Mutational analysis of a nanobody against a plasmid stabilization protein

The target is a plasmid stabilization protein from the Parcubacteria group.

Target sequence: MRIFFDNKFIKDFKKLPRETHEDTDRLLALVKEDPFHSLLHTKKLGGPLAGLYSFRVKEYRVLFRIEKPDTVFLIEIGNRKDIYKK

Starting nanobody, numbered sequentially: EVQLVESGGGLVQAGGFLRLSCELRGSTLDNYAMAWFRQAPGKEREFVAGMYFYTLSPEFVKGRFTISRDNAKSTVYLQMSSLKPEDTAIYFCARREGGYLTIFDESYDYWGRGTQVTVSS

Predicted starting complex, target first:
């Protein structure tokens, strides 16, 4: 599994608390095994966000897409109340 | 005792390629997160690529830089292609003692001295 991240993701991620960084890094190891691993609580998104997914990190959400073969692209991270507003 | 030695930097024309090597001495590559960072003059150090049993990279290197390793030689590589003047930087190899692969340089415990990459137009 290859994981890539957008500049927007990293810019926002750096602003988050250190414990969220460690939690996110741990969850990325699960994404490598299976983006739908039960501990991720992955949600398939619809409407204007159709084709995207999210996984949970406490009150935050990571927006991502899956590209074949076995590539994940991290788009954005933010609070659950803001992350879905596009 | 653990020592990281980077090599393979140099001067190259835009559009060219280089292969950086990071030899790990005093230990093996097994079960350690390894990463490449770079620092251009006047800029903060930035994550370029990392490897554990999966790879992690920013989008700006996607399709241009590839991280790989040779466990028998205890060496990590950064294959760089389609080089641009903005890739000019000192490239550092780093190892994290324990934990997952991370983009944050402060989480890495061992560092090489770096190798200079200069891309001219």
């Amino acid at each position: 599994m290859r994981i890539f991240f957008d500049n927007k993701f990293i810019k926002d991620f750096k602003k988050l608390p250190r414990e969220t960084h460690e939690d996110t890094d741990r969850l990325l190891a699960l994404v490598k095994e299976d983006p739908f691993h039960s501990l991720l609580h992955t949600k398939k998104l619809g409407g204007p966000l159709a084709g995207l997914y999210s996984f949970r990190v406490k009150e935050y959400r990571v927006l991502f897409r899956i590209e074949k073969p076995d590539t994940v692209f991290l788009i954005e991270i933010g609070n659950r109340k803001d992350i879905y507003k596009k | 005792e653990v020592q990281l030695v980077e090599s393979g930097g140099g001067l190259v024309q835009a559009g060219g390629f280089l292969r950086l090597s990071c030899e790990l001495r005093g230990s093996t590559l097994d079960n350690y997160a390894m990463a490449w960072f770079r620092q251009a003059p006047g800029k903060e150090r930035e994550f370029v690529a990392g490897m554990y049993f999966y790879t992690l990279s920013p989008e700006f290197v996607k399709g241009r830089f590839t991280i790989s390793r040779d466990n028998a030689k205890s060496t990590v590589y950064l294959q760089m292609s389609s080089l641009k003047p903005e890739d000019t930087a000192i490239y550092f190899c780093a190892r994290r003692e324990g934990g997952y692969l991370t983009i944050f340089d402060e989480s890495y415990d061992y560092w090489g001295r770096g190798t200079q990459v200069t891309v001219s137009s």

All structures and binding outcomes here are computed, and none is measured experimentally.

The first design mutates the nanobody from S to Y at position 57 and P to F at position 58, in CDR2. S57 forms backbone hydrogen bonds with target I3 and F5 and lies against target F4, while P58 rests on target F5. The modelled interaction gets weaker, and no reliable binding mode emerges. The bulkier rings may disturb pairing with the target strand.

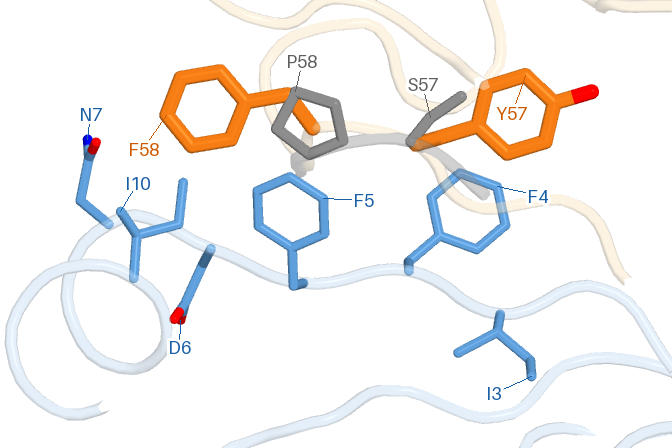
Mutations S to Y at position 57 and P to F at position 58 (old side chains gray, new orange), with target residues including I3, F4 and F5 in blue. Here and below, any dashes link polar atoms that lie close in one sampled model; the discussion ignores those that don't recur across predictions.

Again from the starting sequence, Y to Q at position 54 is combined with L to V at position 101. Y54 contacts target I3, A29 and K32, whereas L101 only grazes target D25. The pair is predicted to destabilize the complex and leaves the nanobody's placement uncertain, possibly through loss of the aromatic packing.

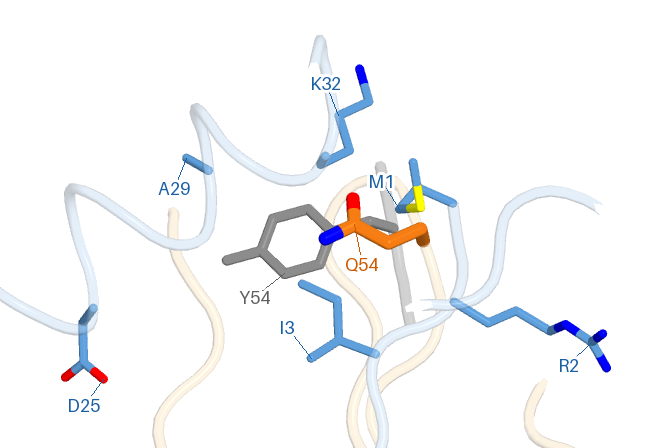
Y to Q at position 54, overlaid on the parent's pose near target I3, A29 and K32.

The next mutation is Y to R at position 52, a CDR2 residue without persistent target contact. The modelled interaction gets much stronger, and this design becomes the parent. R52 has no persistent contact either, so the effect appears indirect. Binder Y54 now packs against and hydrogen bonds to target D25, binder T102 loses its bond to that residue, and binder Y100 trades target R26 and A29 for H21.

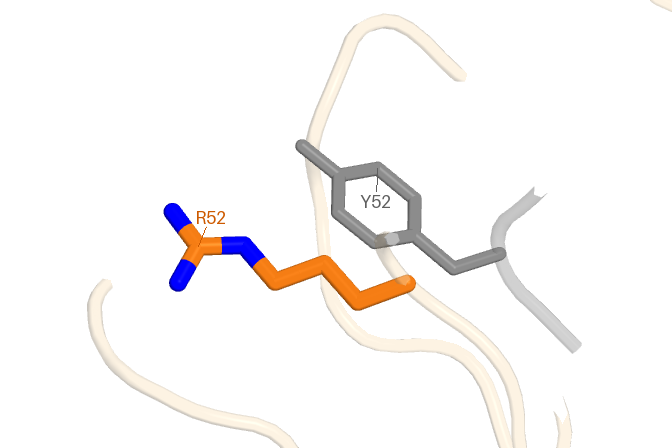
Y to R at position 52, with no target residue nearby.

In CDR3, T to S at position 102 alters a residue that no longer holds the target. Predicted stability is about the same, and the parent is kept. The serine also stays disengaged, which probably makes the lost methyl group unimportant.

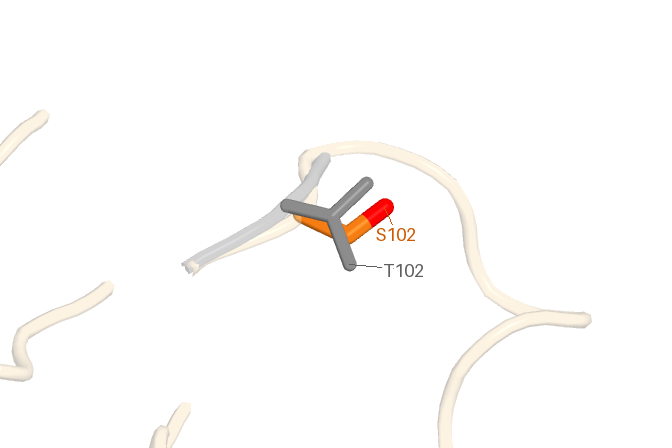
T to S at position 102, with no target residue in range.

Another design pairs Y to N at position 100 with L to W at position 101. Y100 lies against target H21, E22 and D25, and L101 makes a backbone hydrogen bond to target D25. The modelled interaction gets much weaker. Without a dependable structure the cause is unclear, although tryptophan may crowd the target helix.

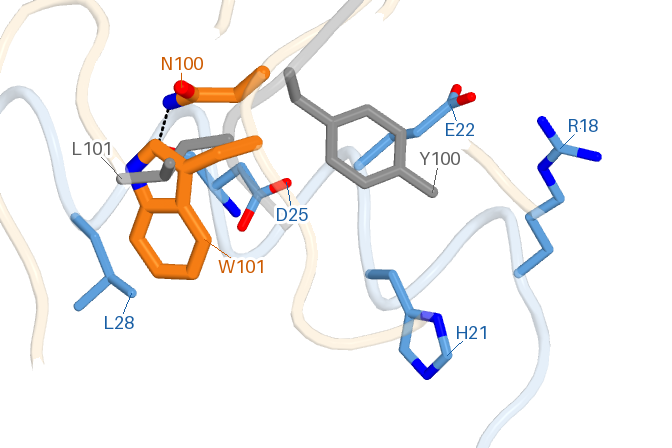
Y to N at position 100 and L to W at position 101, near target H21, E22 and D25.

The same parent then receives G to N at position 98 and Y to G at position 100. G98 has no regular target partner, while Y100 covers target H21, E22 and D25. These mutations are predicted to stabilize the complex, and both are carried forward. N98 gains no lasting contact, and G100 only brushes target D25. The contacts do not explain the gain, though glycine might let the loop settle more comfortably.

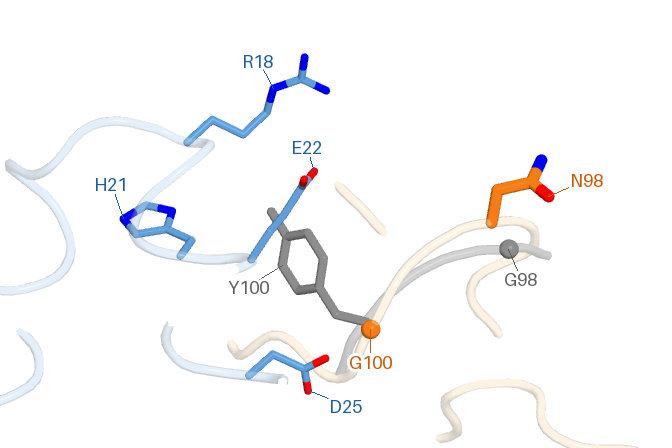
G to N at position 98 and Y to G at position 100, near target H21, E22 and D25.

Next, T to E at position 55 accompanies I to P at position 103. T55 lightly touches target R2 and I3, and I103 packs against target F5, I10 and K14. The modelled interaction gets stronger, making this the new parent. E55 forms a salt bridge with target K32, while P103 retains target F5 and I10. Elsewhere, binder E59 gains a salt bridge to target R65, and binder K62 and F104 reach target F73 and I10, respectively. Charge pairing and a stiffer CDR3 could both contribute.

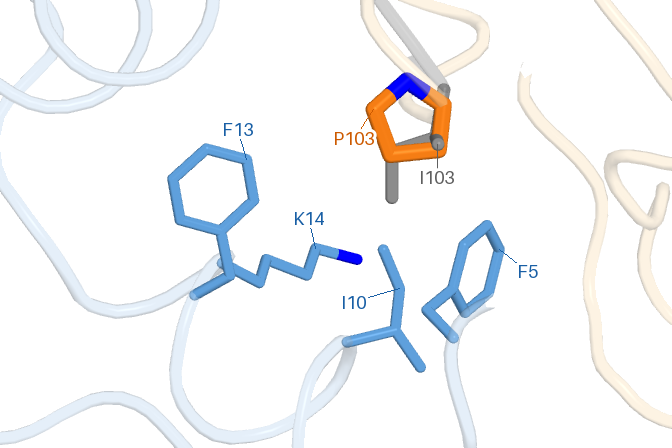
I to P at position 103, beside target F5, I10, F13 and K14.

The following design carries Y to E at position 54 and S to F at position 57. Y54 hydrogen bonds to target D25 amid target I3, L28, A29 and K32, and S57 pairs with the target strand. A large destabilization is predicted. F57 keeps the backbone bonds, but E54 loses target I3 and the hydrogen bond, and puts a negative charge beside target D25. Repulsion plausibly contributes, despite a new salt bridge from binder R52 to that aspartate.

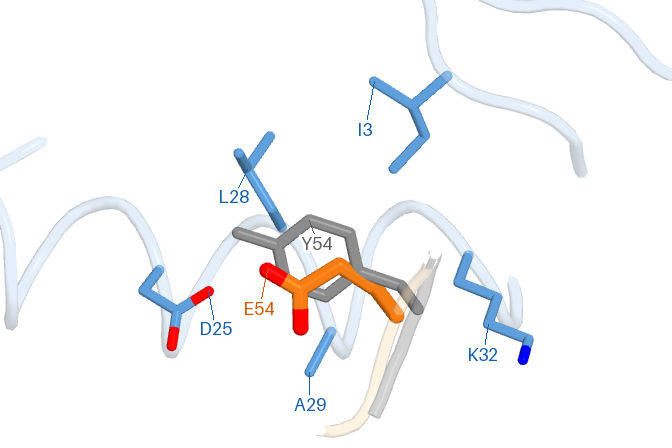
Y to E at position 54, among target I3, D25, L28, A29 and K32.

The parent's same two residues, which engage target D25 and the I3 to F5 strand, next change from Y to F at position 54 and S to G at position 57. The modelled interaction again gets much weaker. F54 preserves the packing but cannot hydrogen bond to target D25, and G57 keeps its backbone bonds but loses target F4. Salt bridges also rearrange, leaving target K32 and R65 and forming at target R2 and D25. The missing hydroxyl, a more flexible strand or both may be responsible.

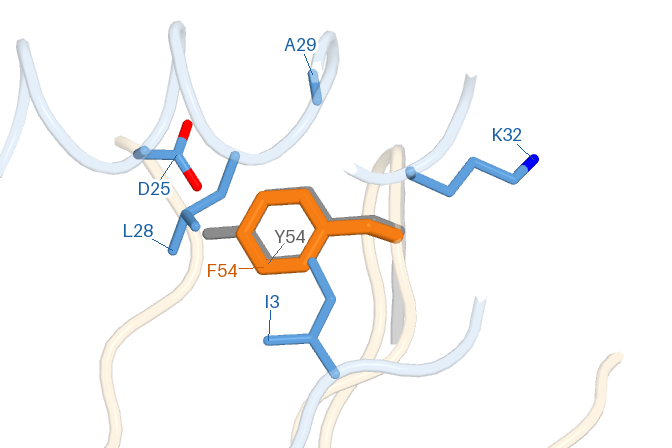
Y to F at position 54, among target I3, D25, L28, A29 and K32.

In CDR3, R to K at position 96 is tested with F to L at position 104. R96 forms a salt bridge with target E22, and F104 sits against target I10, F13, K14 and H21. Predicted binding is essentially unchanged, so the parent stays. Both replacements keep these contacts, suggesting that a positive charge and a sizeable hydrophobic group suffice.

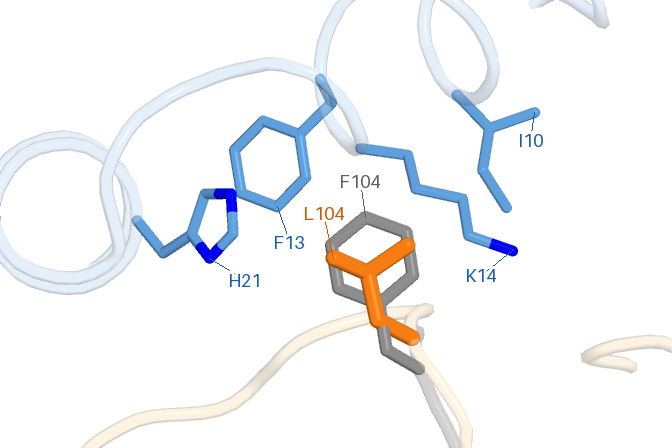
F to L at position 104, against target I10, F13, K14 and H21.

A further design introduces E to Q at position 55 and G to F at position 100. E55 pairs with target K32, and the G100 backbone now hydrogen bonds to target E22. The combination is predicted to destabilize the complex. Neutral Q55 merely grazes target R2 and I3, F100 lies on target H21, E22 and D25, and binder E59 loses its bridge to target R65. The added packing apparently fails to repay the lost polar contacts.

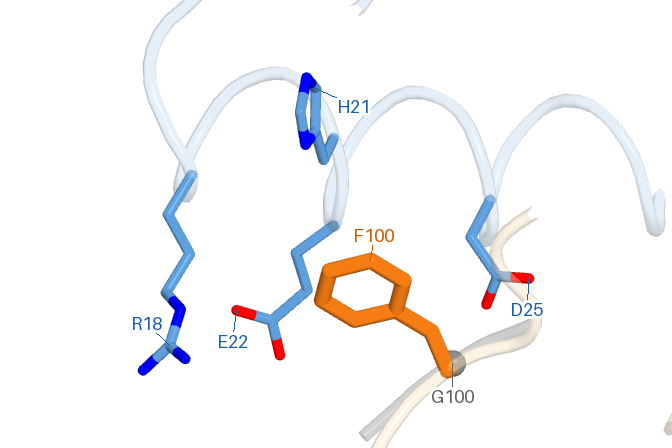
G to F at position 100, near target R18, H21, E22 and D25.

The single mutation F to K at position 53 replaces a ring in marginal contact with target A29 and K32. The modelled interaction holds roughly level, and the mutation is not adopted. K53 rests on target A29, while binder E59 and K62 lose their links to target R65 and F73. This position seems peripheral.

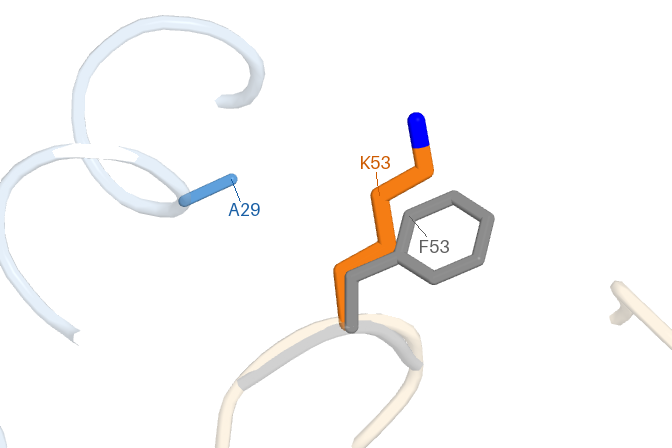
F to K at position 53, beside target A29.

Two starting residues return with G to Y at position 100 and P to L at position 103 only in part, since position 103 began as isoleucine. G100 bonds to target E22, and P103 contacts target F5 and I10. The complex is predicted to be strongly destabilized. Y100 again covers target H21, E22 and D25, and L103 keeps proline's partners, but binder E59, K62 and F104 lose target R65, F73 and F13, respectively. The larger residues may shift how CDR3 sits.

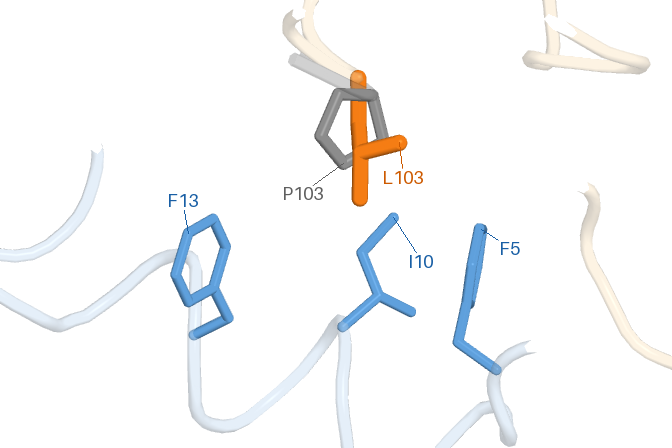
P to L at position 103, near target F5, I10 and F13.

L to G at position 56 is then joined by G to R at position 100. L56 packs against target I3 and F5, while G100 bonds to target E22. The modelled interaction gets far weaker, with no well-defined complex. Lost hydrophobic cover on the strand and added bulk in CDR3 are both plausible causes.

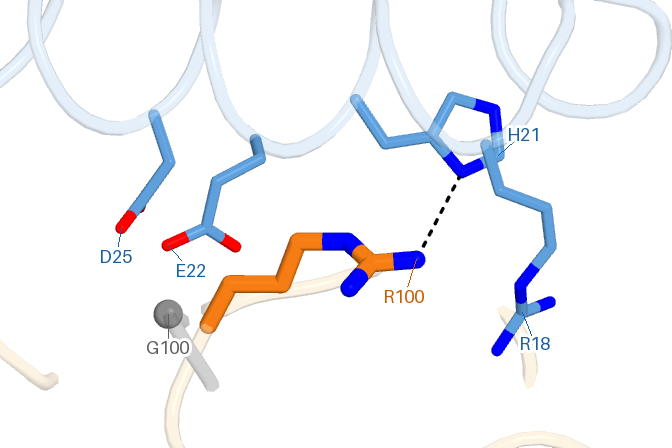
G to R at position 100, with target R18, H21, E22 and D25.

In CDR1, N to G at position 31 changes a residue with no consistent target contact. Predicted stability barely moves, and the parent is retained. G31 likewise finds no partner, as expected outside the interface.

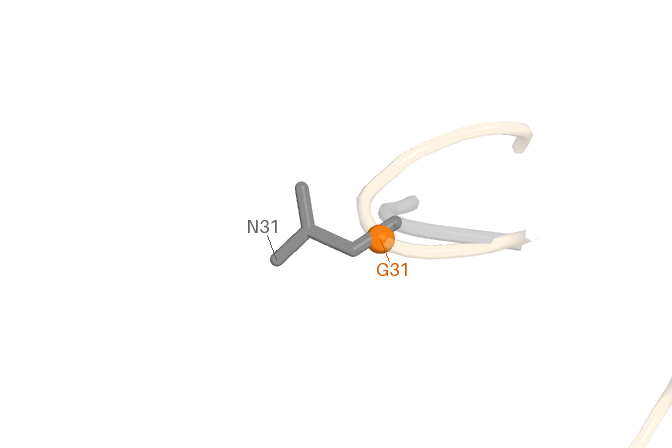
N to G at position 31, with no target residue close by.

In CDR2, L to I at position 56 comes with E to L at position 59. L56 contacts target I3 and F5. E59 bonds to the target F5 backbone, touches target F73 and pairs with target R65, although it lies near the like-charged target D6. The modelled interaction gets weaker. The packing and backbone bond survive, but the salt bridge does not. That loss may matter, as may isoleucine's different branching, since the bridge also disappears in the K53 design without a clear cost.

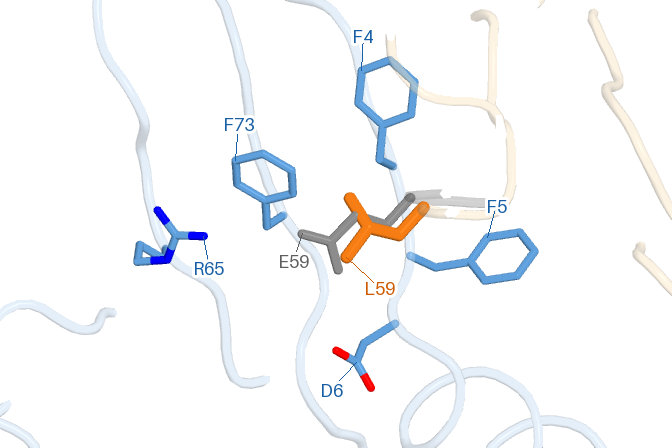
E to L at position 59, near target F5, D6, R65 and F73.

The best design carries Y to R at position 52, T to E at position 55, G to N at position 98, Y to G at position 100 and I to P at position 103. Its interface is confidently modelled, and its predicted interaction is much stronger than that of the starting nanobody.

Final sequence: EVQLVESGGGLVQAGGFLRLSCELRGSTLDNYAMAWFRQAPGKEREFVAGMRFYELSPEFVKGRFTISRDNAKSTVYLQMSSLKPEDTAIYFCARRENGGLTPFDESYDYWGRGTQVTVSS

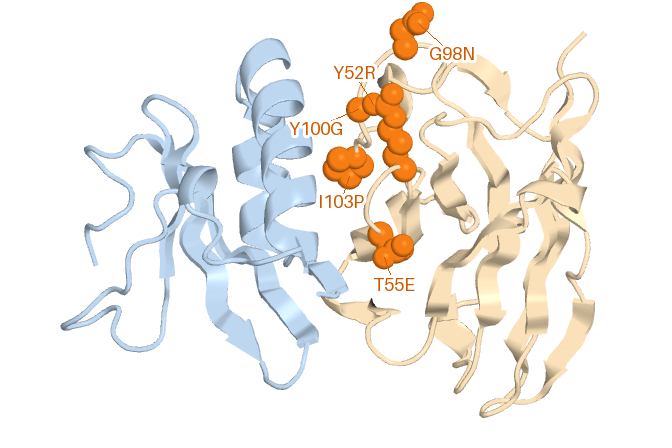
The final complex, with the target pale blue, the nanobody pale orange and mutated side chains as orange spheres.

The predictions favor a binder that pairs its backbone at positions 57 and 59 with the target's I3 to F5 strand and surrounds target F5 with nonpolar side chains (F47, L56, P58 and P103). Against the target helices, they favor tyrosine at 54, offering both a ring and a hydrogen bond to target D25, and phenylalanine or leucine at 104. Preferred charges complement the target: acidic at 55 and 59 for target K32 and R65, and basic at 62 and 96 for target E67 and E22. Arginine at 52 gives the only gain traced to a single mutation, apparently indirectly. The changes to avoid, all inferred from paired mutations, are replacing binder Y54 or S57, removing the side chain at 56, neutralizing 55 or 59, and adding bulk at 100.